The starting design was a 72-residue minibinder that laid two helices against a loop and a neighbouring helical surface of ribonuclease HI.

Target sequence: MALSIYVDGSGGTNSGYGFFVKETGESNYENKPEITNNQAEYLAIISALKKFENSNDEIIIYSDSKNTVNQLNHEFAINNEQLRSLAREAWSLIAKFSNLKLRWVPRSENLAGKMLGS

Starting binder: QNSEKVEKDKKAIEEAKEALWKLDGAIKINFKLKDKGYLSEEQSESIYSSIDRNFDLANKYLAKAQAELAAQ

Structure prediction before any mutation:
């Protein structure tokens, strides 16, 4: 079974992150104060990775952050120390999966944004 | 000429990305070998530490090459 996991994160005054699983409708959201938008996007991916790390399914994680996706896919350098630490955590989790992909989607197509915003 | 510098910077970027992908693969192999019992916890941690140092070096190299290309 393939799982399409959409993630979303937001910094600022009401900061948090979460994910939504298209095939099952499962969702999760966590408030986390004092994080930036980029940190929230990383934590969203990490939360999904942790939730599904024991799955044998094909997993595709979708994020609307080009910066986050390209940094984790080794297309962009990571200059921020806190983001490098989060990336290391994400890569260690990704290594546990047999078939995981991380892809970008436009914000209008990010199912997590619509579901989590309600 | 700027065009030769641009091509040098592009090549450096591609080399850095290749190094990062190889280091990513090394993390996966290290985890797999530890999980299967071919590496002790201590051996696996030592290998991880070496990978981390090389990852930091490759990331800094990528950042420098991307900054130089962007300045063109």
């Amino acid at each position: 079974m393939a799982l399409s996991i959409y993630v979303d994160g937001s910094g600022g005054t009401n900061s948090g992150y979460g994910f939504f699983v298209k095939e099952t409708g499962e969702s999760n959201y966590e408030n986390k104060p004092e994080i930036t938008n980029n940190q929230a996007e990383y934590l969203a991916i990490i939360s999904a990775l942790k939730k599904f790390e024991n799955s044998n399914d094909e997993i595709i994680i979708y994020s609307d952050s080009k910066n986050t996706v390209n940094q984790l896919n080794h297309e962009f350098a990571i200059n921020n120390e806190q983001l490098r630490s989060l990336a290391r955590e994400a890569w260690s989790l990704i290594a546990k999966f047999s078939n995981l992909k991380l892809r970008w989607v436009p914000r209008s197509e990010n199912l997590a944004g619509k579901m989590l915003g309600s | 000429q700027n065009s030769e510098k641009v091509e040098k910077d592009k090549k450096a970027i591609e080399e850095a990305k290749e190094a990062l992908w190889k280091l990513d693969g090394a993390i996966k192999i290290n985890f797999k070998l530890k999980d299967k019992g071919y590496l002790s916890e201590e051996q696996s941690e030592s290998i991880y530490s070496s990978i981390d140092r090389n990852f930091d070096l490759a990331n800094k190299y990528l950042a420098k090459a991307q900054a130089e290309l962007a300045a063109q």

All structures and binding effects described here were computed, and none was measured experimentally.

On the binder's first helix, K17 formed a salt bridge with target E75, L20 and W21 rested against target H74, and K28 and F31 met target A95 and K96. On the second, D52 and D56 paired with target arginines (both with R88, D56 also with R84). Binder N59 and Q66 hydrogen-bonded to the target loop's backbone, with L62 between them.

## Trial 1: K17L

K17L was predicted to impair binding severely. Leucine could not reproduce the lysine's salt bridge with target E75, and no reliable bound arrangement emerged, suggesting that this charge pair helped anchor the first helix.

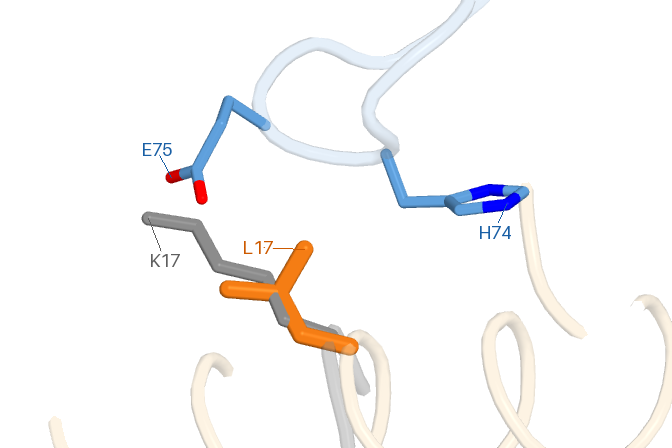
K17L near target H74 and E75, with the old side chain gray, the new one orange and target residues blue. Each close-up shows one of several predicted models, with close polar atoms joined by dashes; the text follows the consensus of the predictions, so the two can differ.

## Trial 2: D52E

With D52E, computed binding went down. The aspartate had formed a salt bridge with target R88. Glutamate kept the charge but added a methylene group, perhaps a poorer fit in this design, although its placement was too uncertain to tell.

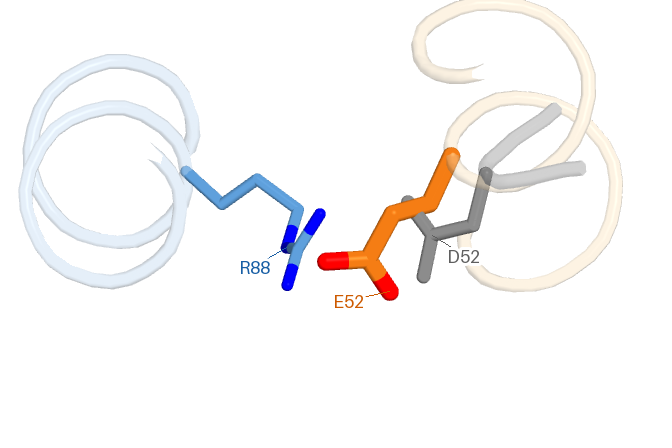
D52E beside target R88.

## Trial 3: N59Q

N59Q was predicted to improve binding and became the running best. Glutamine preserved the hydrogen bond to the backbone of target I78 and also packed against that residue, plausibly through its longer reach. Elsewhere, binder D24 gained a hydrogen bond to target H74 and binder I27 met target A95, while binder F55 lost touch with H74.

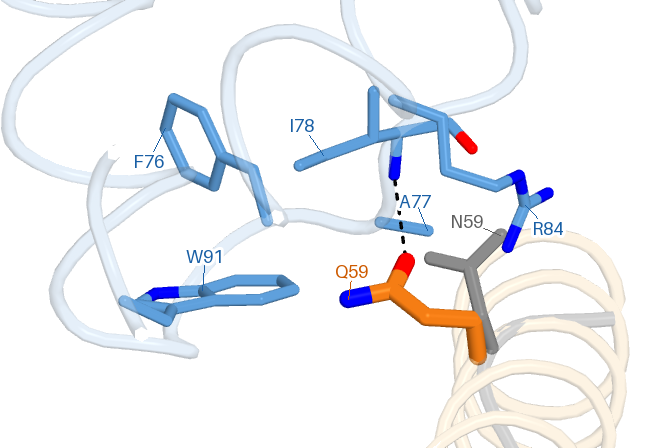
N59Q with target A77, I78 and R84.

## Trial 4: Q59F

Computed binding fell sharply with Q59F. The phenyl ring had no way to replace glutamine's hydrogen bond to the target I78 backbone, a likely reason why the binder found no dependable position.

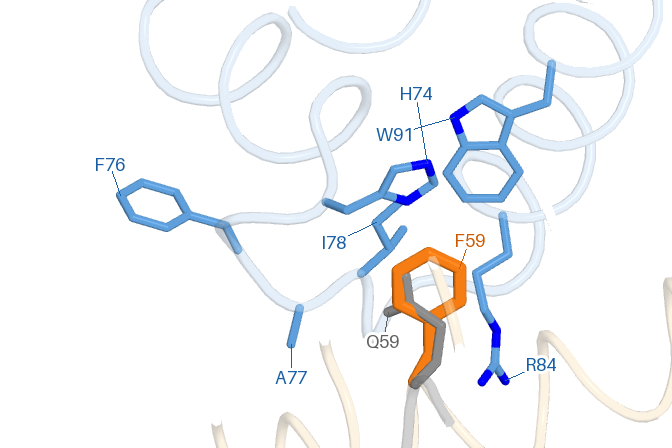
Q59F among target F76, I78 and W91.

## Trial 5: L62V

L62V, on the second helix, greatly impaired predicted binding. Leucine had rested on A77 in the target loop, which the shorter, β-branched valine may have failed to reach. The variant's own contacts could not be assigned reliably.

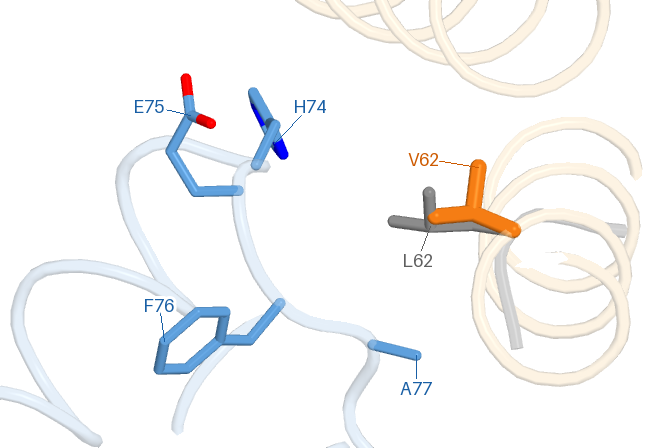
L62V overlaid on the earlier design's pose, near target F76 and A77.

## Trial 6: Q59L

Q59L sent computed binding far down and left the complex ill defined. Leucine is close to glutamine in size, so this result pointed to the lost hydrogen bond with target I78 more than to excess bulk.

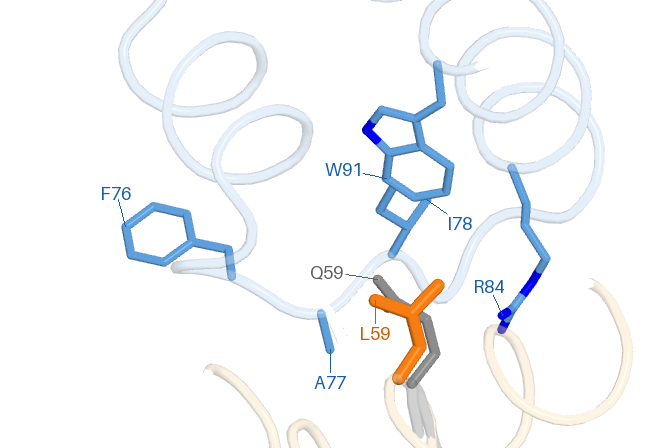
Q59L superimposed on the earlier design's pose, beside target I78 and R84.

## Trial 7: I27L

I27L was predicted to improve binding greatly and was carried forward. On the first helix, isoleucine had touched only target A95, whereas leucine reached W91 as well. Moving the branch point outward apparently fitted the same hydrophobic volume more closely against the tryptophan.

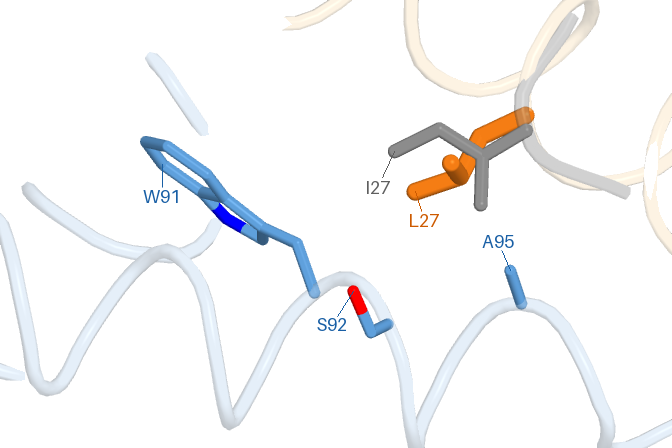
I27L with target W91, S92 and A95.

## Trial 8: D24Q+L27Q

Computed binding went down with D24Q+L27Q. Binder position 24 exchanged its hydrogen bond to target H74 for one to the W91 backbone, and position 27 lost its packing against W91 and A95. Binder F55 regained contact with H74. Removing the hydrophobic leucine was a plausible cost, but the two replacements were not separated.

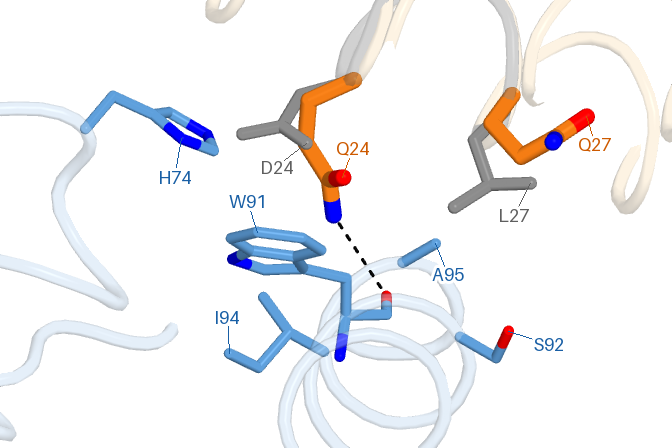
D24Q+L27Q near target H74, W91 and A95.

## Trial 9: Y48L+F55I

Y48L+F55I raised computed binding, and both replacements joined the running best. Binder position 48 only grazed the target before and after. At 55, phenylalanine had contacted target W91, while isoleucine met both W91 and R88, although binder D56 lost its salt bridge to R88. Broader packing may have helped, but neither replacement could be credited alone.

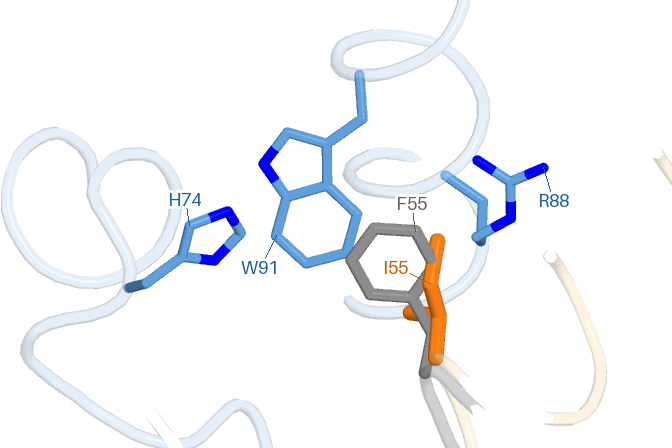
F55I with target H74, R88 and W91.

## Trial 10: K17Q+D52E

K17Q+D52E was predicted to impair binding. Neutral Q17 lost the salt bridge to target E75, while E52 paired with target R84 as well as R88. The binder shifted: its Q59 gained backbone hydrogen bonds and its F31 reached target W91, but its L20 and W21 left target H74. The gains apparently did not repay the losses along the first helix.

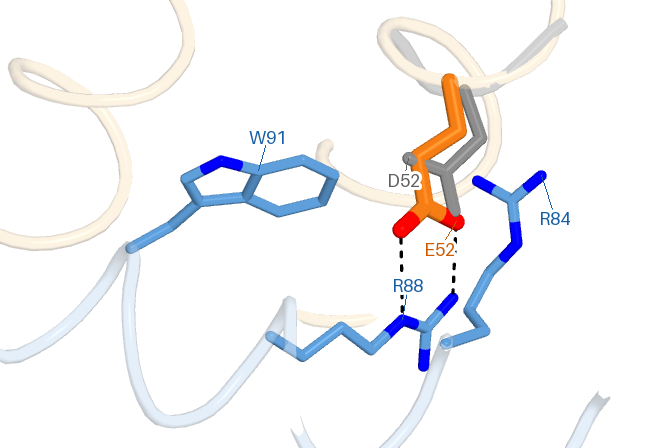
D52E near target R84 and R88, with the old binder overlaid on the new pose.

## Trial 11: K60D+Y61A

With K60D+Y61A, computed binding went up, giving a new running best. Neither original residue had made steady contact with the target, nor did A61, but D60 formed a salt bridge with target R84. Binder Q59 also met R84, and the bridge to target R88 passed from binder D52 to D56. An acid probably suited this arginine patch better than lysine, though Y61A may have contributed.

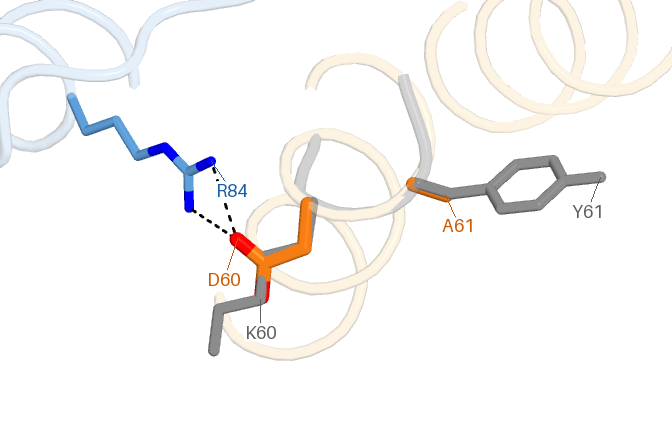
K60D+Y61A with target R84.

## Trial 12: L20A+L62A

A large drop in computed binding followed L20A+L62A, and no trustworthy complex was obtained. The leucines had covered target H74 and A77, respectively. Trimming both to methyl groups presumably removed support for the loop from both binder helices at once.

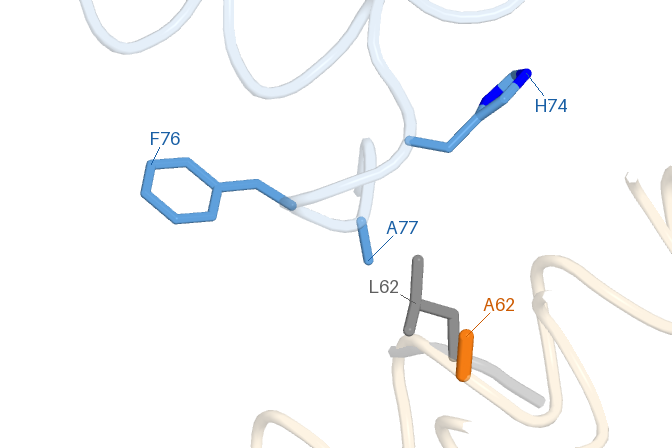
L62A placed on the earlier design's pose, near target H74, F76 and A77.

## Trial 13: Q59N+A63R

Q59N+A63R impaired predicted binding. Asparagine kept the hydrogen bond to target I78 but traded contact with R84 for A77. At binder position 63, where alanine had only brushed the loop, arginine lay against target N79 and brought positive charge close to R84. Repulsion, the shorter amide or both could have been responsible.

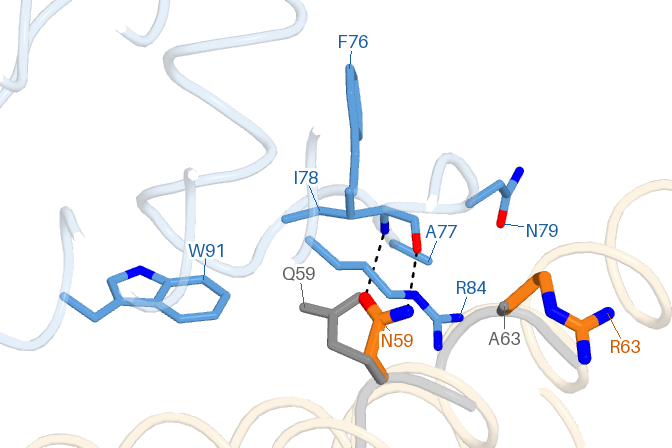
Q59N+A63R with target I78, N79 and R84.

## Trial 14: D24N+L48N

D24N+L48N left computed binding essentially unchanged and was not retained. N24 kept the hydrogen bond to target H74 and added contact with W91, suggesting that this position did not require a charge. N48 gave up only a glancing contact with target S92. Binder K28 gained a hydrogen bond to the target S98 backbone, while binder F31 lost some packing.

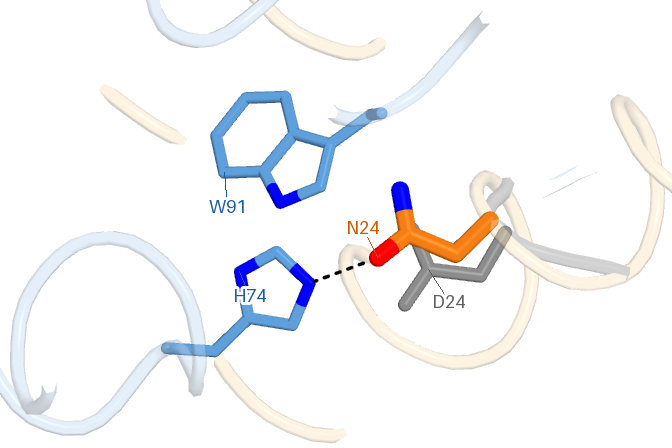
D24N beside target H74 and W91.

## Trial 15: D52E

On this running best, D52E made little difference to predicted binding, and aspartate stayed. Both acids lay against target R88 without a salt bridge. Unlike in trial 2, D52 had no bridge to lose, which may explain why the same replacement was now tolerated.

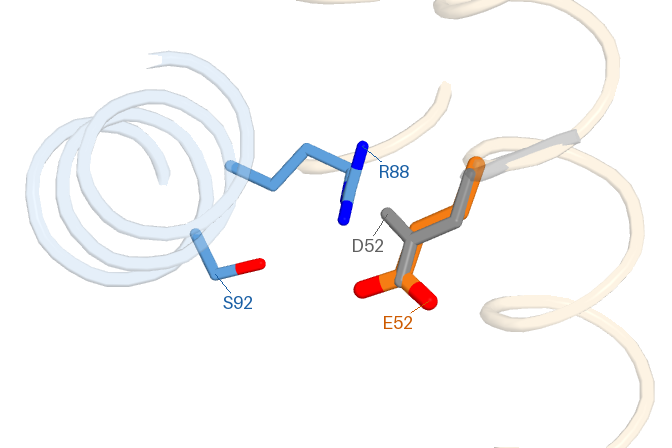
D52E with target R88 and S92.

## Trial 16: Q59I

Q59I was predicted to impair binding severely. Glutamine had contacted target I78 and R84, whereas the variant had no well-defined placement. Like phenylalanine and leucine, isoleucine lacked a polar group to offer the I78 backbone.

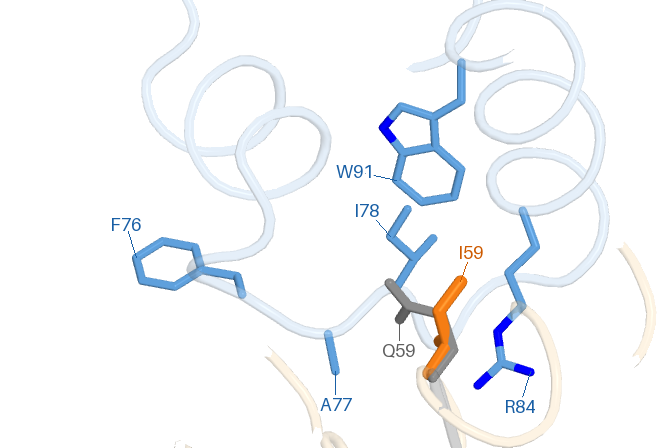
Q59I overlaid on the earlier design's pose, near target I78 and R84.

## Trial 17: L27N+Q59N

Computed binding went down steeply with L27N+Q59N. N27 only skimmed target W91, where leucine had packed, while N59 retained the hydrogen bond to target I78. The contacts pointed toward lost hydrophobic packing, although trial 3 suggested that asparagine at 59 also carried a cost.

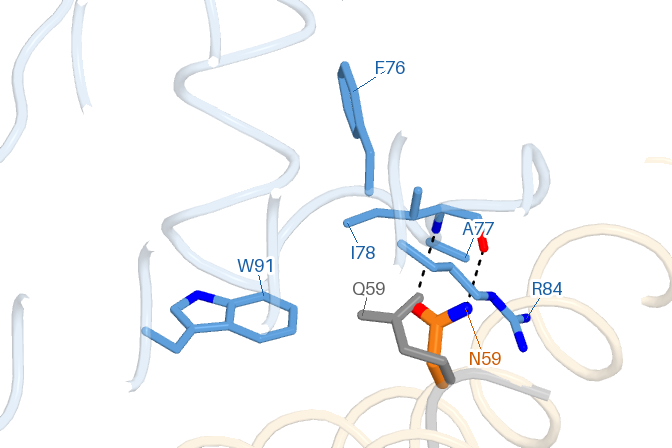
Q59N among target A77, I78 and R84.

## The resulting design

The best design overall came from trial 11. It carried I27L+Y48L+F55I+N59Q+K60D+Y61A, had a confidently modelled interface and was predicted to bind far better than the start.

Final binder: QNSEKVEKDKKAIEEAKEALWKLDGALKINFKLKDKGYLSEEQSESILSSIDRNIDLAQDALAKAQAELAAQ

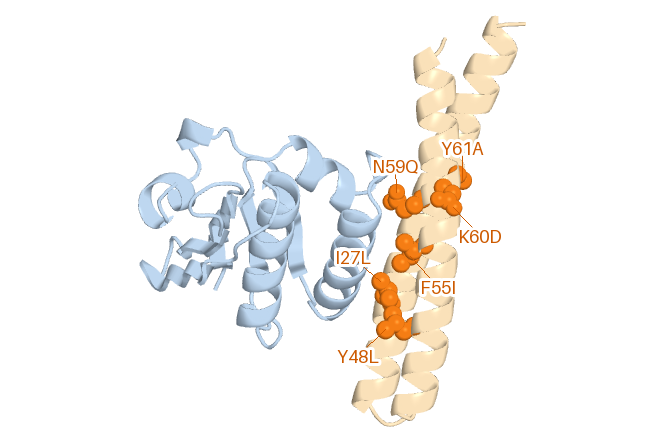
The final complex, with the target pale blue, the binder pale orange and side chains that differ from the start as orange spheres.

Along the target loop, the predictions favored a binder with polar anchors flanked by hydrophobic packing. Binder K17 paired with target E75, the amides of Q59 and Q66 bonded to the loop backbone, and D24 bonded to target H74. Around them, binder L20 and W21 covered H74, and L62 covered target A77.

Along the target helix, the favored design placed aliphatic L27 and I55 against target W91, with K28 and F31 near target A95. Its acidic D56 and D60 faced target R88 and R84.

The predictions argued against a nonpolar residue at binder position 59, loss of the positive charge at 17 and a smaller side chain at 62. Less directly, since the evidence came from paired replacements, they also disfavored a polar residue at 27 and added positive charge near target R84.